Researcher: How does a binder cover exposed methionines and other greasy side chains while also satisfying the polar groups among them? That is the problem at this site on an SRPBCC family protein from Bacteroidota.

The target sequence, possibly a single domain, is: MATFNSDEVIIARDPGYIFEFLADFGNFEKLMPPQVTDWKSDSESCSFNIQNMATLGMRYRSRIPNSRIDIVADGKVPFPFDLQCFIDETGTDTSRVKLQFNADLSPMLMMMASRPLGNFINILAVKLKEICEAVS

The starting helical minibinder is: SVRAEIAAAMERYKVEGKVKMRARFERKMAAAGGAVDEEEAEEAFERDLRIFELLATFGLGYLLDREVDEQSLADLKAFQQKYLDSLN

Predicted complex (target, then binder):
């Protein structure tokens, strides 16, 4: 299992705001790149396509209010993965967030995946900050 | 434009990467001399090819969803070449 951590981001929102955003897959769609299409979700799970190459699913493993969101691969996936979101309060209406992506990849693919998945998790954290801070 | 060059670099990478991955796989099968289950090895390899293409496409999506410059293009090409070289 390979682990990819984002840099920590400081978001000018309380932990509850960030938690509620991430705990709703309808909001989660806004974090995805344009190659993700046909997003469908309910309160527990989602499915989507990556440029007609694959259909992937995810579901919540746990949602700990104001603190933690754990998302896992669901259904048929090309490889097992999870996404963990860590939220810490740092002041009045400010939070520190880190994202972690874990993937079960063959040794050959781990070498190729290091840069794109490391970039992915950092960009995801930055997009989360931008979206949360843009909403008034 | 830099964005068009990034997309073109990614397409060349996917094509060349698959060719080199196949060549490497064939060298490993020849070196094994029948000591492995060829059908299982081929299935695992084909799965790896699909995952390679998927990760490249997904990574490209995130890269192009951000502002990019000549340094972004240079960094991408350097990483791609490093991986391609590892397959020799």
């Amino acid at each position: 299992m390979a682990t990819f951590n984002s840099d920590e981001v400081i978001i000018a929102r309380d932990p509850g705001y960030i938690f509620e955003f991430l705990a709703d897959f309808g909001n989660f769609e806004k974090l995805m790149p344009p190659q993700v299409t046909d997003w469908k979700s309910d309160s527990e799970s989602c499915s989507f396509n990556i440029q007609n190459m694959a259909t992937l699913g995810m579901r919540y493993r746990s949602r700990i209010p104001n603190s933690r969101i754990d998302i896992v691969a669901d259904g048929k996936v090309p490889f097992p993965f999870d996404l963990q979101c860590f939220i810490d309060e740092t002041g009045t209406d400010t939070s520190r967030v880190k994202l972690q992506f874990n993937a079960d990849l063959s040794p050959m693919l781990m070498m190729m995946a290091s840069r794109p998945l490391g970039n992915f998790i950092n960009i995801l954290a930055v997009k989360l900050k931008e979206i949360c801070e843009a909403v008034s | 434009s830099v964005r068009a060059e990034i997309a073109a670099a990614m397409e060349r990478y996917k094509v060349e990467g698959k060719v080199k991955m196949r060549a490497r796989f064939e060298r490993k099968m020849a070196a094994a001399g029948g000591a492995v289950d060829e059908e299982e090895a081929e299935e695992a390899f084909e799965r790896d090819l699909r995952i390679f293409e998927l990760l490249a496409t997904f990574g490209l999506g995130y890269l192009l969803d951000r502002e990019v410059d000549e340094q972004s293009l240079a960094d991408l090409k350097a990483f791609q070449q490093k991986y391609l070289d590892s397959l020799n």

Modeller: Every structure and binding effect here is inferred by computation, not observed. Each candidate is compared with the baseline, the best design so far. Substituted residues are the binder's, and the partners they touch are the target's.

Researcher: Gly59, in helix 2, has no steady contact. How does aspartate in its place affect the bound state?

Modeller: It is predicted to be greatly stabilised, and this becomes the baseline. Asp59 lies against Arg115 and Pro116, forming a salt bridge to the arginine and a hydrogen bond to Asn119. Pairing these polar groups probably explains the gain.

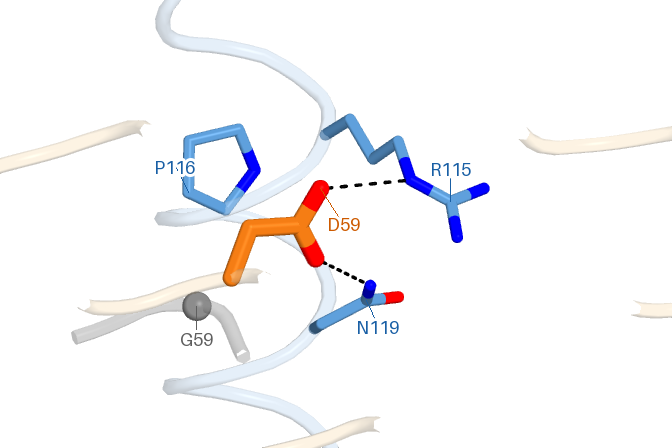
Aspartate in place of Gly59 near Arg115, Pro116 and Asn119, with old side chains gray, new ones orange and target residues blue. Here and below, any dashes link polar atoms that lie close in one sampled model; the text follows the consensus of the predictions, so the two can differ.

Researcher: Take tyrosine in place of Phe52, glutamate in place of Lys82 and methionine in place of Leu87. The originals touch Met112, Met111 and Met108 respectively. Weaker binding, or stronger?

Modeller: Much weaker, by prediction. Tyr52 keeps Met112, but the other two contacts fade. Uncovering methionines may be the cost, though no substitution is isolated.

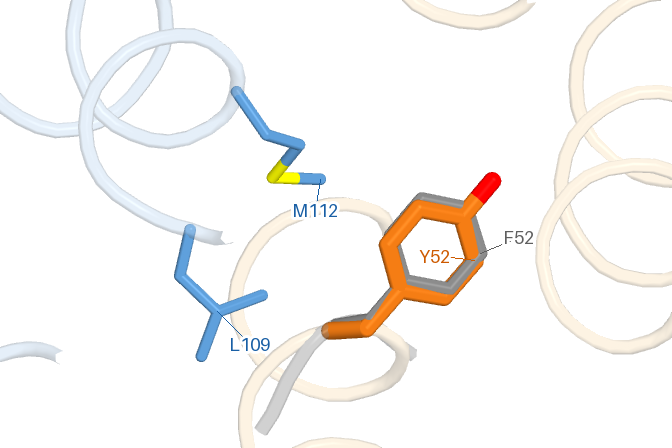
Tyrosine in place of Phe52, near target Leu109 and Met112.

Researcher: Assume histidine in place of Glu53, which touches Met53, and leucine in place of Tyr83, which touches Met111 and Met112 and hydrogen-bonds to Met108's backbone. Does binding drop?

Modeller: No, it is predicted to stay level. Both replacements keep the packing, which suggests that the lost tyrosine hydrogen bond is dispensable.

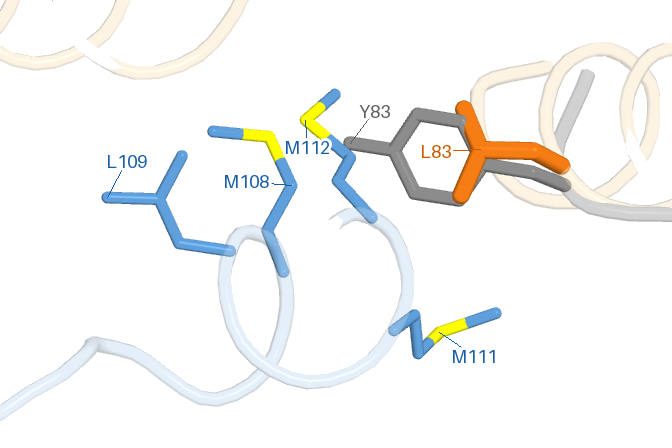
Leucine in place of Tyr83, near target Met108, Met111 and Met112.

Researcher: Binder Arg24 rests on Met108, and Phe52 on Met112. What is the impact of phenylalanine and leucine in their respective places?

Modeller: The modelled complex is strongly destabilised. Phe24 only grazes Met111. Leu52 reaches Leu109, Met112 and Ala113, but binder Leu54 and Leu55 lose contacts, so helix 2 may sit less well.

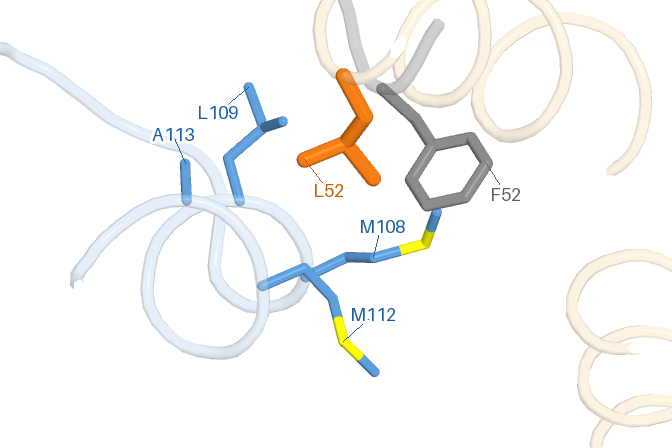
Leucine in place of Phe52, near target Leu109, Met112 and Ala113.

Researcher: Consider tyrosines in place of Met21 and Asp48, and methionine in place of Asp65. The first two touch Met108, Asp48 also touches Leu109 and hydrogen-bonds to Ser106, and Asp65 meets Pro34. Weaker or stronger?

Modeller: Far weaker, the prediction suggests. No reliable binding arrangement emerges, so crowding by two rings near Met108 is only a guess.

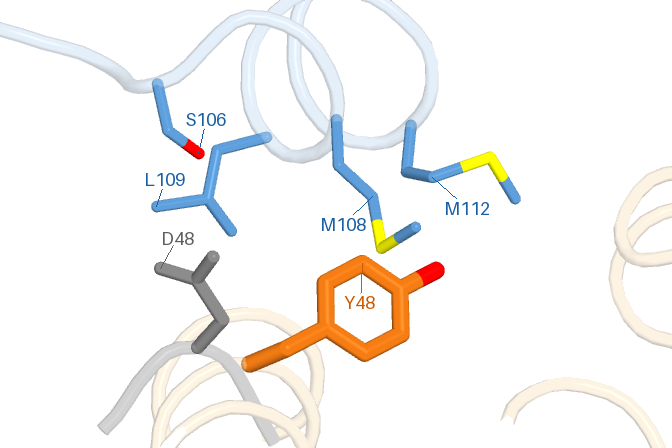
Tyrosine in place of Asp48, near target Ser106, Met108 and Leu109.

Researcher: With tryptophan alone in place of Glu53, against Met53, is binding predicted to drop?

Modeller: Yes. Trp53 still touches Met53, but the binder shifts and its Leu54 and Leu55 lose contacts. Since histidine appears tolerated here, the likely problem is tryptophan's greater bulk.

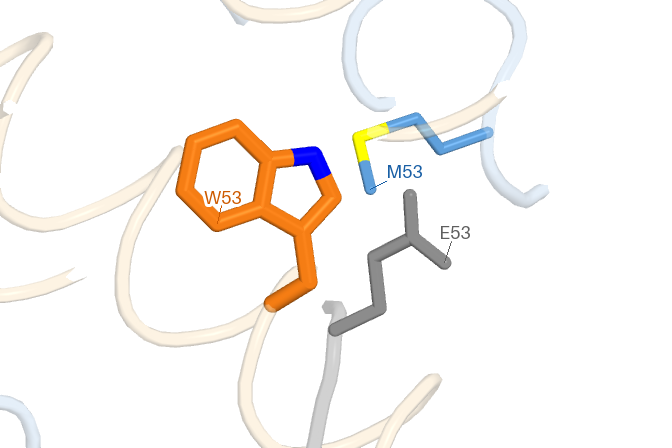
Tryptophan in place of Glu53, beside target Met53.

Researcher: How does the bound state respond to glutamate in place of Lys28, aspartate in place of Ser72 and alanine in place of Lys82? Only Lys82 has a steady partner, Met111.

Modeller: It is predicted to be stabilised, and all three carry forward. Glu28 grazes Met108, Ala82 grazes Met111, and Asp72 has no steady partner. The contacts do not explain the gain.

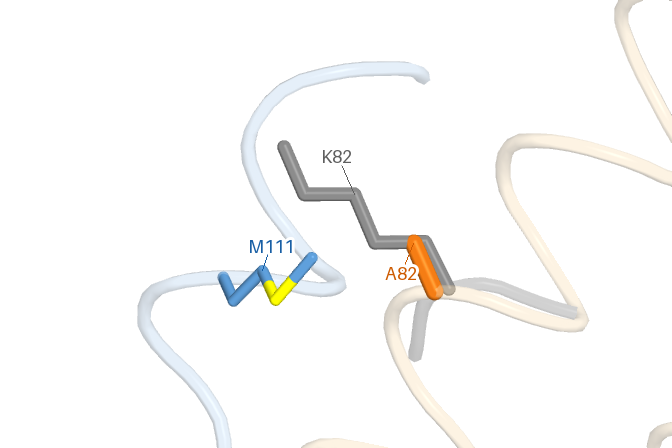
Alanine in place of Lys82, beside target Met111.

Researcher: Take glycine in place of Ile51, arginine in place of Gly61 and tyrosine in place of Leu76. Ile51 nestles against target Pro78, Phe79 and Leu109, Gly61 skims Gln35 and Gln51, and Leu76 touches Arg115. Weaker or stronger?

Modeller: Weaker is the expectation. Gly51 and Tyr76 hardly reach the old partners, and Arg61 finds none. Losing isoleucine's hydrophobic bulk plausibly contributes.

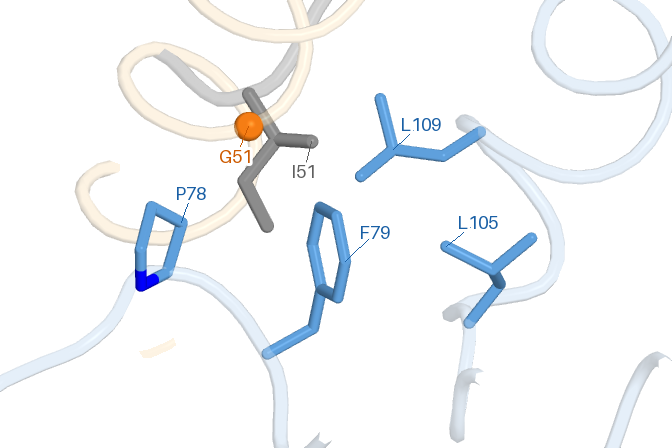
Glycine in place of Ile51, near target Pro78, Phe79 and Leu109.

Researcher: Assume lysine in place of Leu54, phenylalanine in place of Leu55 and asparagine in place of Asp65, beside Pro34. Leu54 touches Ile50, Met53 and Pro78, while Leu55 touches Met112, Ala113, Pro116 and Leu117. Does binding drop?

Modeller: Yes, a steep drop is predicted, with no dependable pose. A charge and a larger ring may both suit this close hydrophobic packing poorly.

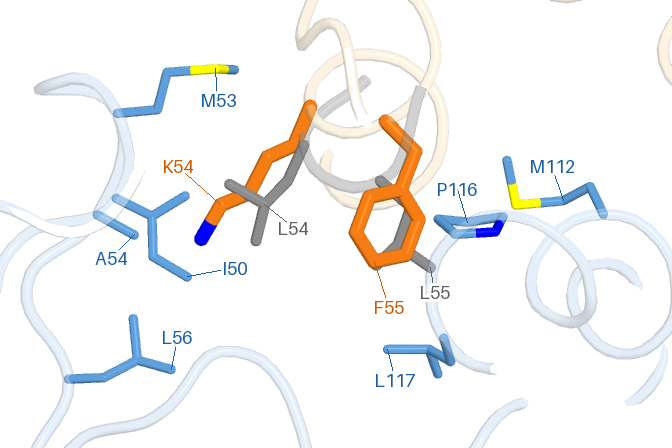
Lysine and phenylalanine in place of Leu54 and Leu55, laid onto the earlier pose near target Ile50, Met53, Met112 and Leu117.

Researcher: What is the impact of alanine in place of Leu76, against Arg115, with tyrosine in place of Ala82, which grazes Met111?

Modeller: The computed complex is destabilised. Tyr82 meets Met111, but Ala76 scarcely reaches Arg115, and binder Tyr62 loses Pro33 and Phe120. Those losses may outweigh the added packing.

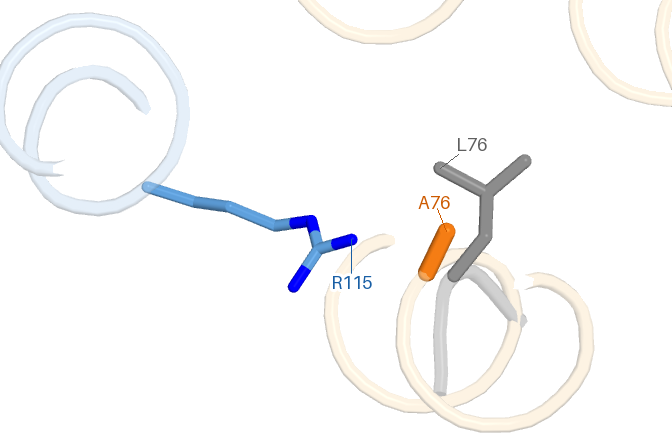
Alanine in place of Leu76, beside target Arg115.

Researcher: Combine that tyrosine in place of Ala82 with tryptophan in place of Phe52, on Met112, and valine in place of Phe58. Phe58 touches Pro33, Gln35, Ile50 and Phe120, and its backbone hydrogen-bonds to Gln35. Weaker or stronger?

Modeller: Weaker, as modelled. Trp52 keeps Met112 and Tyr82 meets Met111, but Val58 merely brushes Ile50 and Gln51. Valine is probably too small to fill the ring's space.

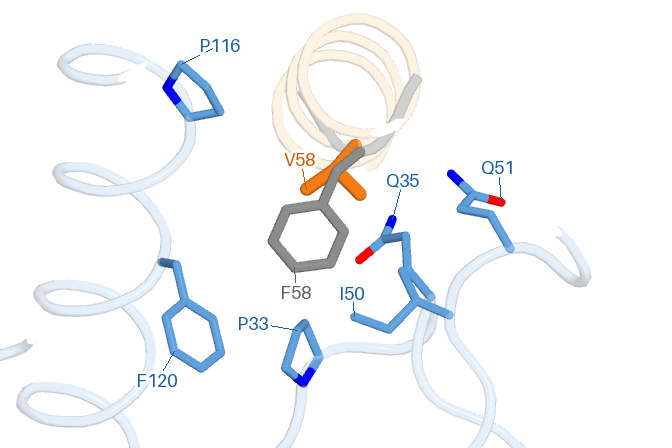
Valine in place of Phe58, near target Pro33, Ile50 and Phe120.

Researcher: Assume isoleucine in place of Leu54, proline in place of Asp59 and leucine in place of Asp65. Their present partners include Ile50, Arg115 and Pro34 respectively. Is a drop predicted?

Modeller: Yes, a large one. Ile54 touches Ala54 and Pro78, Leu65 keeps Pro34, and Pro59 keeps only Pro116. The lost salt bridge and proline's strain on a helix are likely contributors.

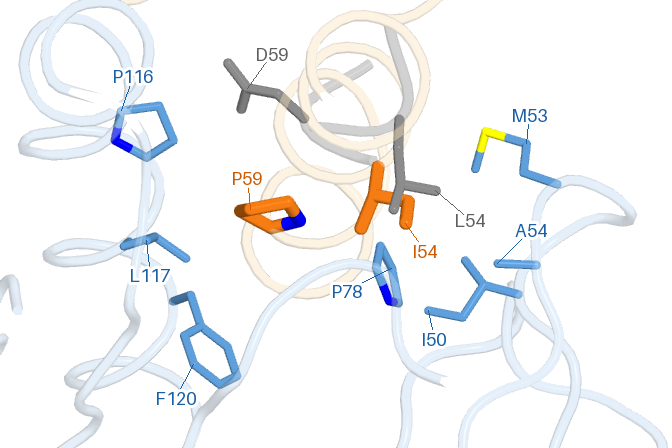
Isoleucine and proline in place of Leu54 and Asp59, near target Ala54, Pro78 and Pro116.

Researcher: Binder Asp75, in helix 3, just brushes Arg115. How does asparagine in its place affect the bound state?

Modeller: It is essentially unaltered in the prediction. Asn75 is equally peripheral, so this charge seems to matter little.

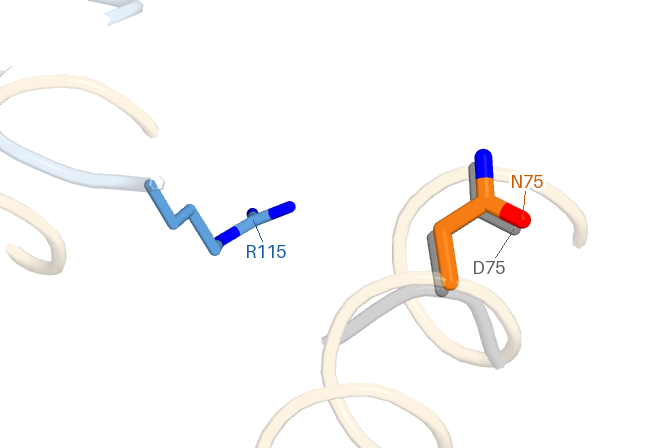
Asparagine in place of Asp75, beside target Arg115.

Researcher: Take leucine in place of Tyr62, which touches Pro33, Asn119, Phe120 and Ile123, and serine in place of Asp65, on Pro34. Weaker or stronger?

Modeller: Stronger, by prediction, and both join the baseline. Leu62 keeps those partners, while Ser65 and the backbone of binder Gly61 hydrogen-bond to Gln35, replacing the bond from binder Phe58. That rearrangement may help, though neither substitution is isolated.

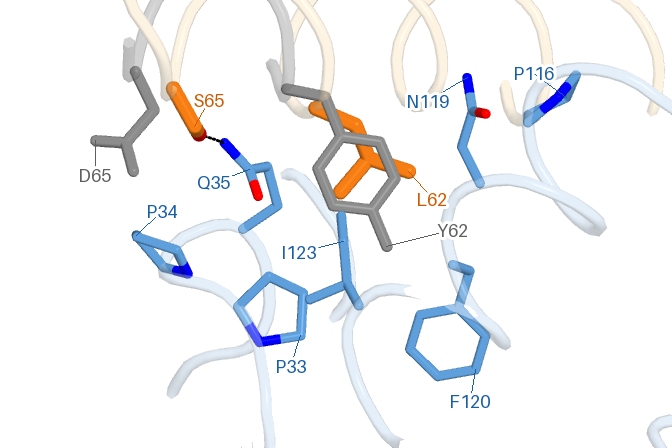
Leucine and serine in place of Tyr62 and Asp65, near target Pro33, Gln35 and Phe120.

Researcher: Assume serine in place of Ala56 and lysine in place of Ala82, which skim Met112 and Met111 respectively. Does binding drop?

Modeller: No, it is expected to hold level. Both contacts stay marginal, probably leaving little to gain or lose.

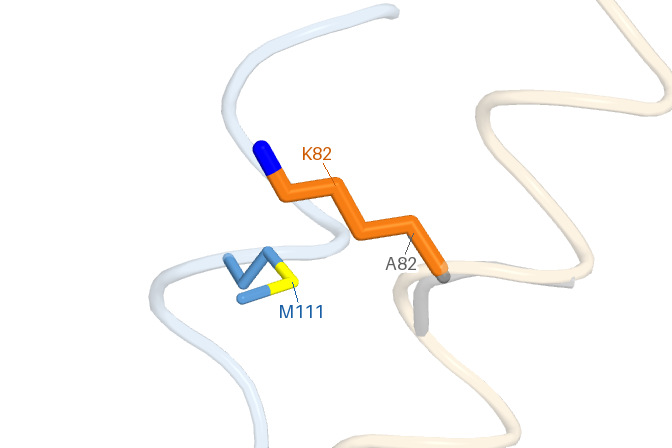
Lysine in place of Ala82, beside target Met111.

Researcher: What is the impact of tyrosine in place of Glu28, which grazes Met108, with glutamine in place of Ala82, near Met111?

Modeller: Predicted stability is about the same. Tyr28 has no steady partner, and Gln82 rests on Met111, apparently to little net effect.

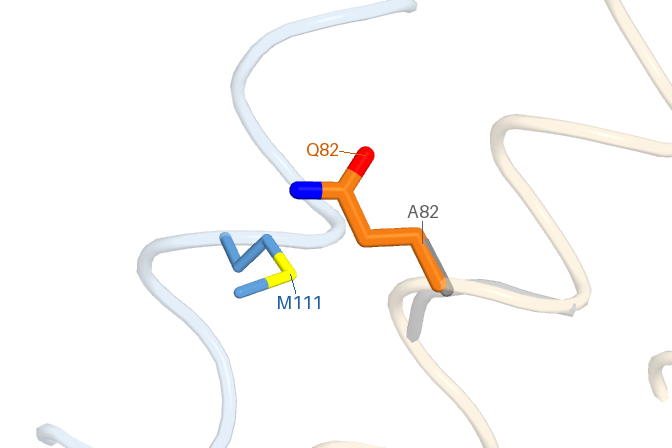
Glutamine in place of Ala82, beside target Met111.

Researcher: Which design is best overall?

Modeller: The one carrying Glu28, Asp59, Leu62, Ser65, Asp72 and Ala82, which is predicted to bind far better than the start.

Its sequence is: SVRAEIAAAMERYKVEGKVKMRARFEREMAAAGGAVDEEEAEEAFERDLRIFELLATFDLGLLLSREVDEQDLADLKAFQQAYLDSLN

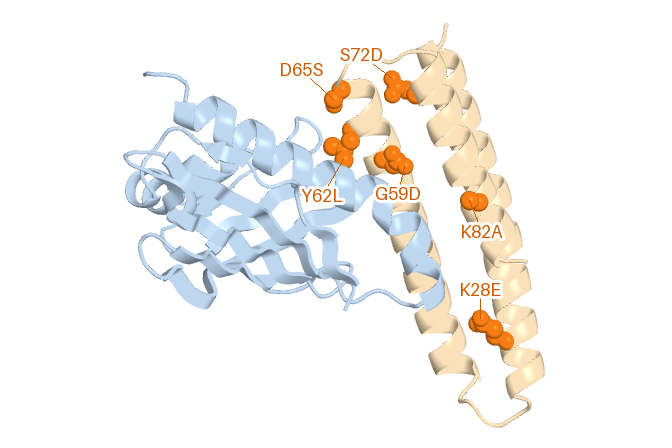
The final complex, with the target pale blue, the binder pale orange and side chains differing from the start as orange spheres.

Researcher: What does this target want from a binder?

Modeller: The predictions favor a hydrophobic face on binder helix 2: aliphatic side chains at 51, 54, 55 and 62, and phenylalanines at 52 and 58. Around it, binder Met21, Arg24 and Phe45 cover target Met108, while binder Leu76, Phe79 and Tyr83 cover target Met111, Met112 and Arg115.

They also favor short polar side chains with specific partners. The clearest case is Asp59 facing target Arg115, alongside Asp48 facing Ser106 and Ser65 facing Gln35.

They disfavor tryptophan at binder position 53. Judging only from combined substitutions, they also disfavor shrinking 51, 58 or 76, a charge at 54, extra bulk at 48 or 55, and proline at 59.